Mutating a minibinder against a pyridoxamine 5'-phosphate oxidase domain protein

The surface covered by the binder was a patchwork of strands, loops and short helical stretches, where nonpolar side chains lay among aspartates and glutamines. It belonged to the pyridoxamine 5'-phosphate oxidase N-terminal domain-containing protein of Scopulibacillus darangshiensis. All structures and binding effects described here were predicted by computer, and none was measured in an experiment.

Target sequence: MNYNSGERYLQKKYGTEKQALAFYQNQMLSYLNSLMIDFIAEQDMVFISTANKTGECDASFKSGTKGFVRVLDQTTLAYPEYRGNGVMASLGNIYENPHIGLMFVDFFQHQVGLHVNGTADIIENDRFFQDILQDQTLKNTIYNSEGTKAERWVLISLNEAYIHCSKHIPVLKRTKHNGLTETGKQKTTGDFFQTRKNKS

Starting binder, 78 residues: SIQRSPEFRREGRRAARRVLGDRELRSFYVLLNRRGEFVVTVIRLNARGKILALPEEEARRAKRAIRRVARRVARRLR

Predicted starting complex, target first:
């Protein structure tokens, strides 16, 4: 009897159980293989999903230097949390609901994605370097890349990893601009959508 | 913290070695999280800092062995 989860219920109801079991057996891992580790090390972007204790979701986009999401072993990842606007929406969700989904997408070279789902823990930056990073080579590598920019880290214990189908991933190209638009203007302001209450 | 205990470091490495044999760990660590769980990481790196894969079952067994040591040390440190 497989009615313990929504997807299993729907698979049975609509007759896709055999296809789904084949996917679980052949496409889904409970660890990162060498190719997934290499793939993550090439990424400078990730999409992150979190939810509060009542299931209200947040989707976030994180970026950094190539490989800023650190693979610490085949079932453990960590990413830095930089100073932001102080809202801490994803961290607040993690605090009360540890489930996290990551989606890496390579739009440029391979046109493939990788889902990584698991549970997250929040670690202050000094504790991360002091207590978690015990290997001096790894500590030096991460410190040389990040310095003291991160305020804290999200440590992820992986539950599952699986391919995101390339069928609908668009082909993009990177540009060589220096952070300005074609006209030399600065990037978009924080009030792009013009939501400030006192503007009426 | 448990991670800094000489007993944990010594006994954790011994426990991991029993599982991994000749495969030397660069490091391992434990976090006791807010939910009371011991989150264990085991790290093997090459000289360039790239993660060296362990066979999945051996990695799981090593983590379980280290977790058992962490629980024992935590009881003694109370």
């Amino acid at each position: 009897m497989n009615y313990n989860s929504g997807e299993r219920y729907l698979q049975k109801k609509y007759g896709t159980e055999k296809q789904a079991l084949a996917f679980y057996q052949n496409q889904m891992l409970s660890y990162l293989n060498s190719l997934m580790i290499d793939f993550i090390a090439e990424q400078d972007m990730v999409f992150i999903s979190t939810a509060n204790k009542t299931g209200e979701c947040d989707a976030s986009f994180k970026s950094g230097t190539k490989g800023f999401v650190r693979v610490l072993d085949q079932t453990t990842l960590a990413y830095p949390e930089y100073r932001g606007n102080g809202v801490m929406a994803s961290l607040g969700n993690i605090y009360e609901n540890p489930h996290i989904g990551l989606m890496f997408v390579d739009f440029f070279q391979h046109q493939v994605g990788l889902h990584v789902n698991g549970t997250a823990d929040i670690i202050e930056n000094d504790r991360f370097f002091q207590d978690i990073l015990q290997d001096q080579t790894l500590k030096n590598t991460i410190y040389n890349s990040e310095g003291t920019k991160a305020e804290r880290w999200v440590l992820i214990s992986l539950n599952e990893a699986y391919i995101h189908c390339s069928k609908h991933i668009p082909v993009l190209k990177r540009t060589k601009h220096n952070g300005l638009t074609e006209t030399g203007k600065q990037k978009t302001t924080g009030d792009f959508f013009q939501t400030r209450k006192n503007k009426s | 913290s448990i991670q800094r205990s000489p007993e944990f470091r010594r006994e954790g490495r011994r426990a991991a070695r029993r599982v991994l044999g000749d495969r030397e760990l660069r490091s391992f660590y434990v976090l006791l999280n807010r939910r009371g769980e011991f989150v264990v990481t085991v790290i093997r790196l090459n000289a360039r800092g790239k993660i060296l894969a362990l066979p999945e079952e051996e990695a799981r067994r090593a983590k379980r062995a280290i977790r058992r040591v962490a629980r024992r040390v935590a009881r003694r440190l109370r």

Each mutant was made from the current lead, the best design up to that point, and compared with it.

The first mutant was R4Q/R34K/A47V. Binder R4 had hydrogen-bonded to target Q130 and formed a salt bridge with D131, binder R34 had packed against and hydrogen-bonded to target Y95, and binder A47 had no regular partner. The substitutions greatly reduced predicted affinity. No reliable bound structure emerged, and the loss could not be assigned to any one mutation.

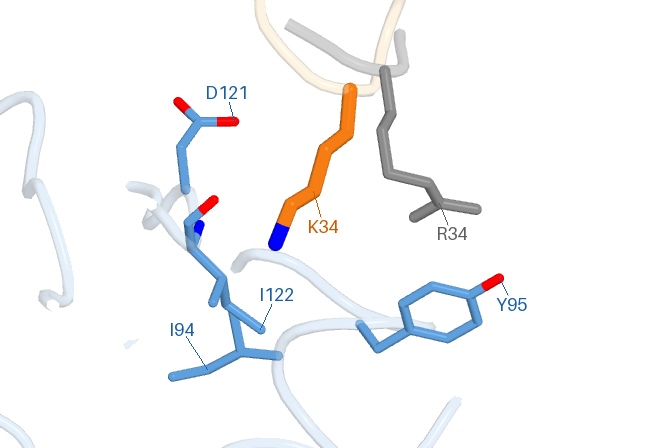
R34K laid onto the earlier design's pose near target I94, Y95, D121 and I122, with the old side chain gray, the new one orange and target residues blue. Here and below, any dashes link polar atoms that lie close in one sampled model; the text follows the consensus of the predictions, so the two can differ.

R4I changed only the loop arginine that met target Q130 and D131. As far as predicted binding went, it was neutral, and the lead stayed. The isoleucine only grazed target D131 and Q134, while binder R9 gained a hydrogen bond to Q134. The salt bridge seemed dispensable, perhaps because water competes well for exposed charges.

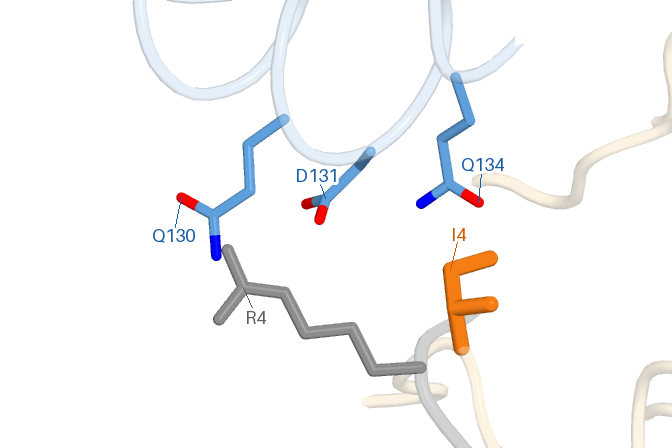
R4I with target Q130, D131 and Q134.

R34F replaced the loop arginine that bonded to both the side chain and backbone of target Y95. After this mutation, the binder was predicted to bind more loosely. Its placement became uncertain. Phenylalanine can pack against tyrosine but cannot donate a side-chain hydrogen bond, which may have mattered here.

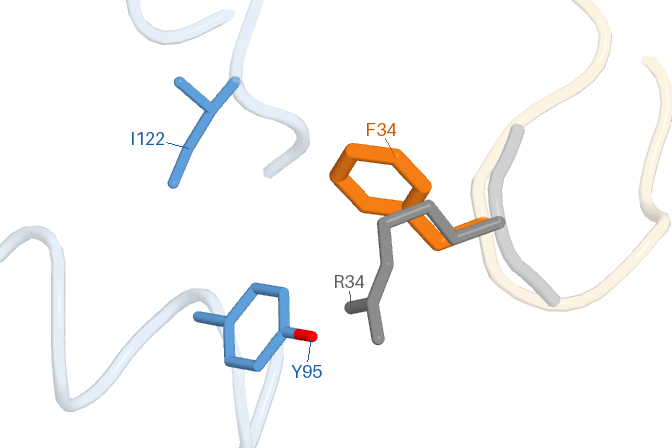
R34F with target Y95 and I122.

Next came E56V, in the binder's second helix, where the glutamate had hydrogen-bonded to target S30 and packed against Y31. It helped predicted binding and became the current lead. Valine kept only the Y31 contact, and a small nonpolar group probably suited that ring better than a charge did. Binder R34 also lost its bond to the side chain of target Y95, keeping the one to the backbone.

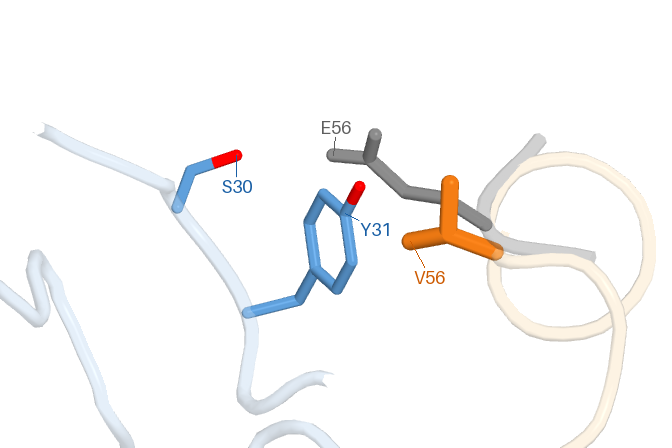
E56V with target S30 and Y31.

E37R reversed a charge on the binder's second strand, at a position with no consistent target contact. The substitution was neutral with respect to predicted affinity and was not adopted. Arginine found no partner either, which probably explained the tolerance.

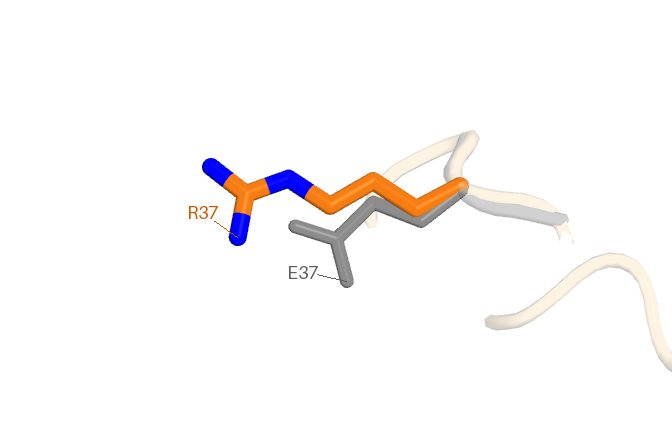
E37R, with no target residue close enough to be drawn.

L54N altered a binder loop residue whose backbone hydrogen-bonded to target Q74. For modelled binding, it was strongly detrimental. The complex could no longer be placed with confidence. Asparagine could in principle make the same backbone bond, so the polar side chain may have disturbed the loop's shape or packing.

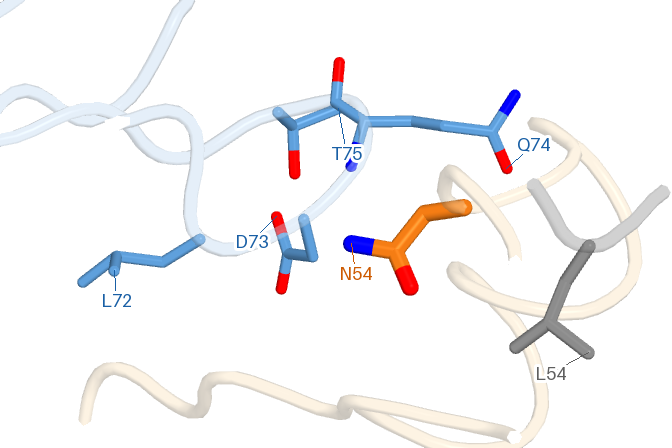
L54N laid onto the earlier design's pose near target L72, D73, Q74 and T75.

E37R/T41I/L54P revisited those two positions and also replaced binder T41, a strand residue lying against target L72, D73 and T76. After these mutations, the binder was expected to bind tighter, and all three entered the lead. I41 packed against target L72, T76, I132 and L155, and binder I43 gained contact with target L138. P54 retained the backbone bond to target Q74, presumably through its carbonyl. Isoleucine may have filled a nonpolar patch, and proline may have stiffened the loop, but their effects were never separated. E37R alone had been neutral.

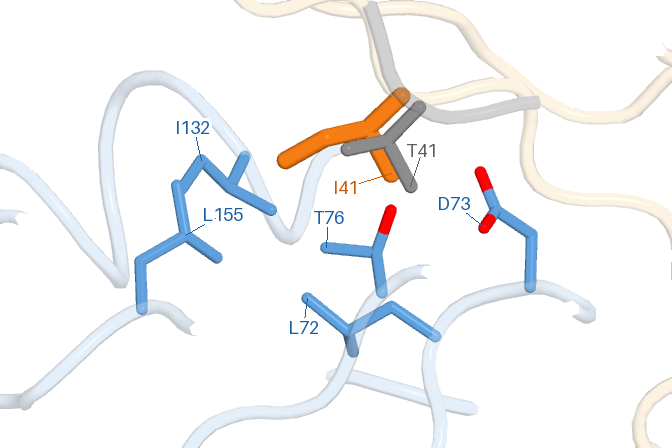
T41I with target L72, D73, T76, I132 and L155.

Then came R4S/R26Y/V39K. Binder R4 and R26 had formed salt bridges with target D131 and D135, respectively, while binder V39 had brushed target D121, L155 and S157. The combination badly hurt predicted binding. S4 and Y26 held no lasting contacts, and binder P54 lost its bond to target Q74. K39 gained a salt bridge with target D121 and a hydrogen bond to S157, yet the mutant as a whole suffered. Losing the R26 bridge or partly burying a lysine were both possible causes.

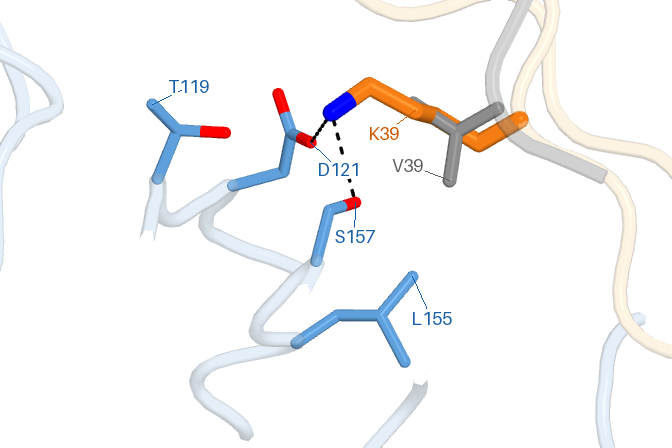
V39K with target T119, D121, L155 and S157.

F28L shrank a residue on the binder's first strand that had only skimmed target Q134. The substitution sharply reduced predicted affinity. No dependable complex was obtained. So faint a contact did not explain the result, and the ring may instead have supported the binder's own fold.

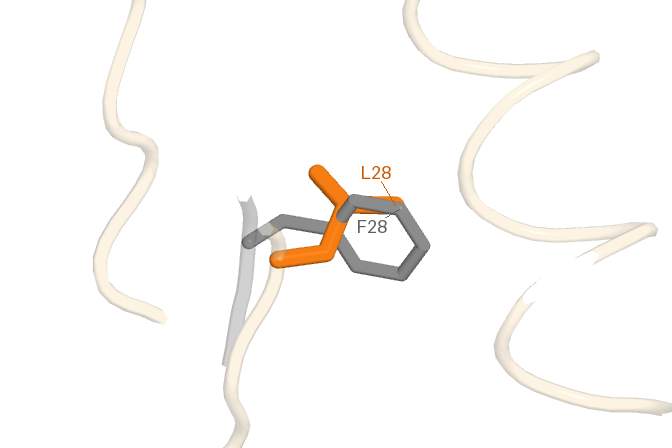
F28L laid onto the earlier design's pose, with no target residue close enough to be drawn.

A59L enlarged a residue in the binder's second helix that had scarcely reached target Q74. In terms of computed binding, it was beneficial, and it joined the lead. Leucine packed against target D73 and Q74, and binder R60 gained a hydrogen bond to the backbone of target S30. The longer side chain probably filled a gap, since even polar residues offer carbon atoms to pack against.

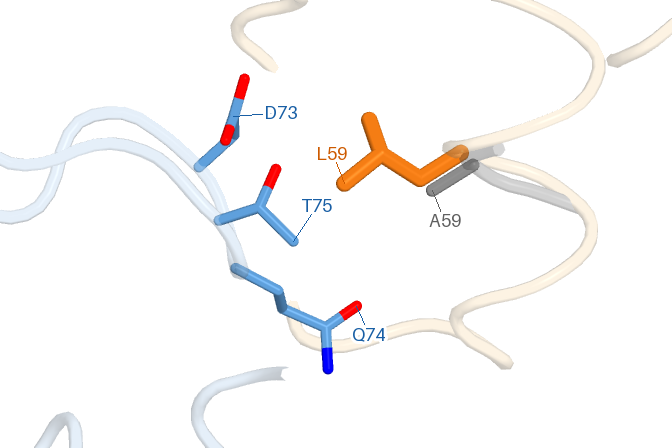
A59L with target D73, Q74 and T75.

I51P/A53L/L59Y changed two loop residues and that same helix position. Binder I51 had rested on target V71 and L72, A53 on target S34 and Q74, and L59 on target D73 and Q74. After these mutations, the binder was expected to bind more loosely. P51 gave up its predecessor's partners and only grazed target I37, L53 added contact with I37, and Y59 kept the leucine's partners. Lost nonpolar packing or crowding could have been responsible, but no mutation was isolated.

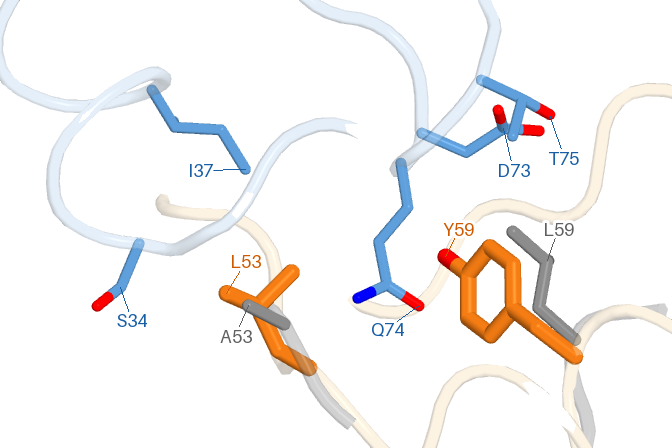
A53L and L59Y with target S34, I37, D73, Q74 and T75.

The next mutant, I51L, swapped the isoleucine on target V71 and L72 for its isomer. It hurt predicted binding severely. Leucine kept both partners and added target D73, but binder Q3 and Y29 lost contact with target D131, and binder L31 with target D121. The different branching may have nudged the whole binder out of position.

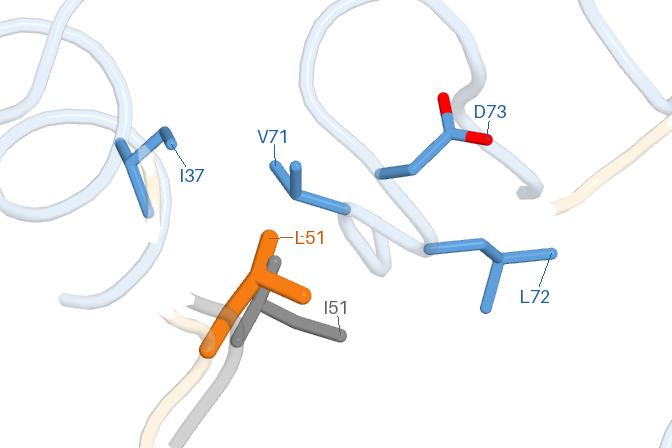
I51L with target I37, V71, L72 and D73.

R60N shortened the binder helix residue that hydrogen-bonded to the side chain and backbone of target S30. The substitution left predicted affinity about the same, and the lead was retained. Asparagine made no persistent contact, suggesting that these bonds had contributed little.

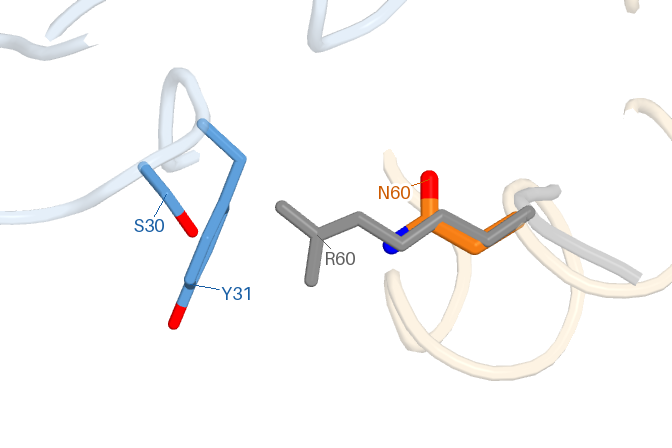
R60N with target S30 and Y31.

F28L was then tried in the lead that now carried A59L, again replacing the phenylalanine that had lightly touched target Q134. As far as predicted binding went, it was highly detrimental. Once more no trustworthy complex emerged, consistent with a structural role for the ring.

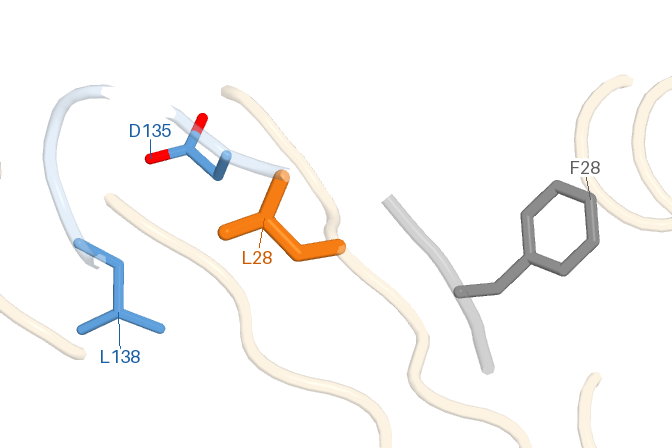
F28L laid onto the earlier design's pose near target D135 and L138.

L59F put a ring in place of the binder leucine lying against target D73 and Q74. After this mutation, the binder was predicted to bind far more loosely. Phenylalanine kept both partners and reached target T75, while binder R60 lost its bond to the target S30 backbone. That bond had seemed expendable, so a likelier reason was that the space suited leucine but not a rigid ring.

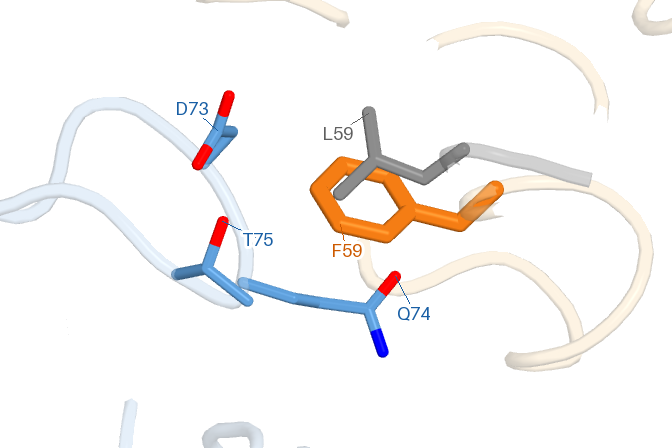
L59F with target D73, Q74 and T75.

The best design overall carried E37R/T41I/L54P/E56V/A59L. It was predicted to bind far better than the starting binder, with a confidently modelled interface.

Final binder: SIQRSPEFRREGRRAARRVLGDRELRSFYVLLNRRGRFVVIVIRLNARGKILAPPVEELRRAKRAIRRVARRVARRLR

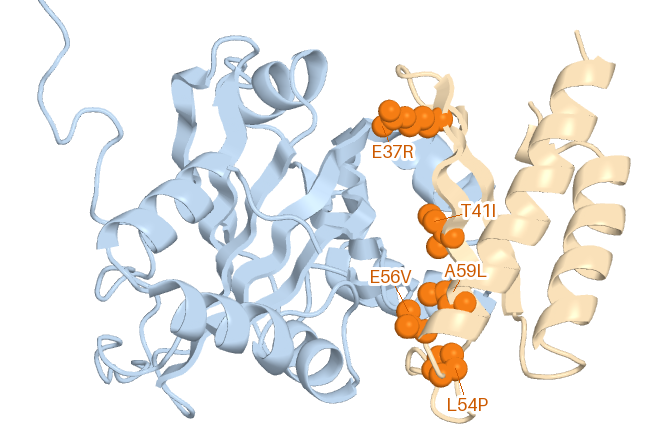
The whole final complex, with the target pale blue, the binder pale orange and the side chains that differ from the start as orange spheres.

For this target, the predictions favored closely fitted nonpolar side chains: binder I51 on target V71 and L72, V56 on target Y31, and L59 on target D73 and Q74. They also favored, as a pair, binder I41 in the patch around target L72, I132 and L155 and binder P54 beside target Q74. Binder F28 was worth keeping despite its minimal contact, as was R34 at target Y95. Binder R26, R35 and K63 formed salt bridges with target D135, D121 and D73, respectively, though none was tested alone, while binder positions 4, 37 and 60 tolerated the single changes tried. The predictions argued against leucine at binder position 28 or 51, phenylalanine at 34 or 59, and asparagine at 54, and against assuming that an extra contact means tighter binding.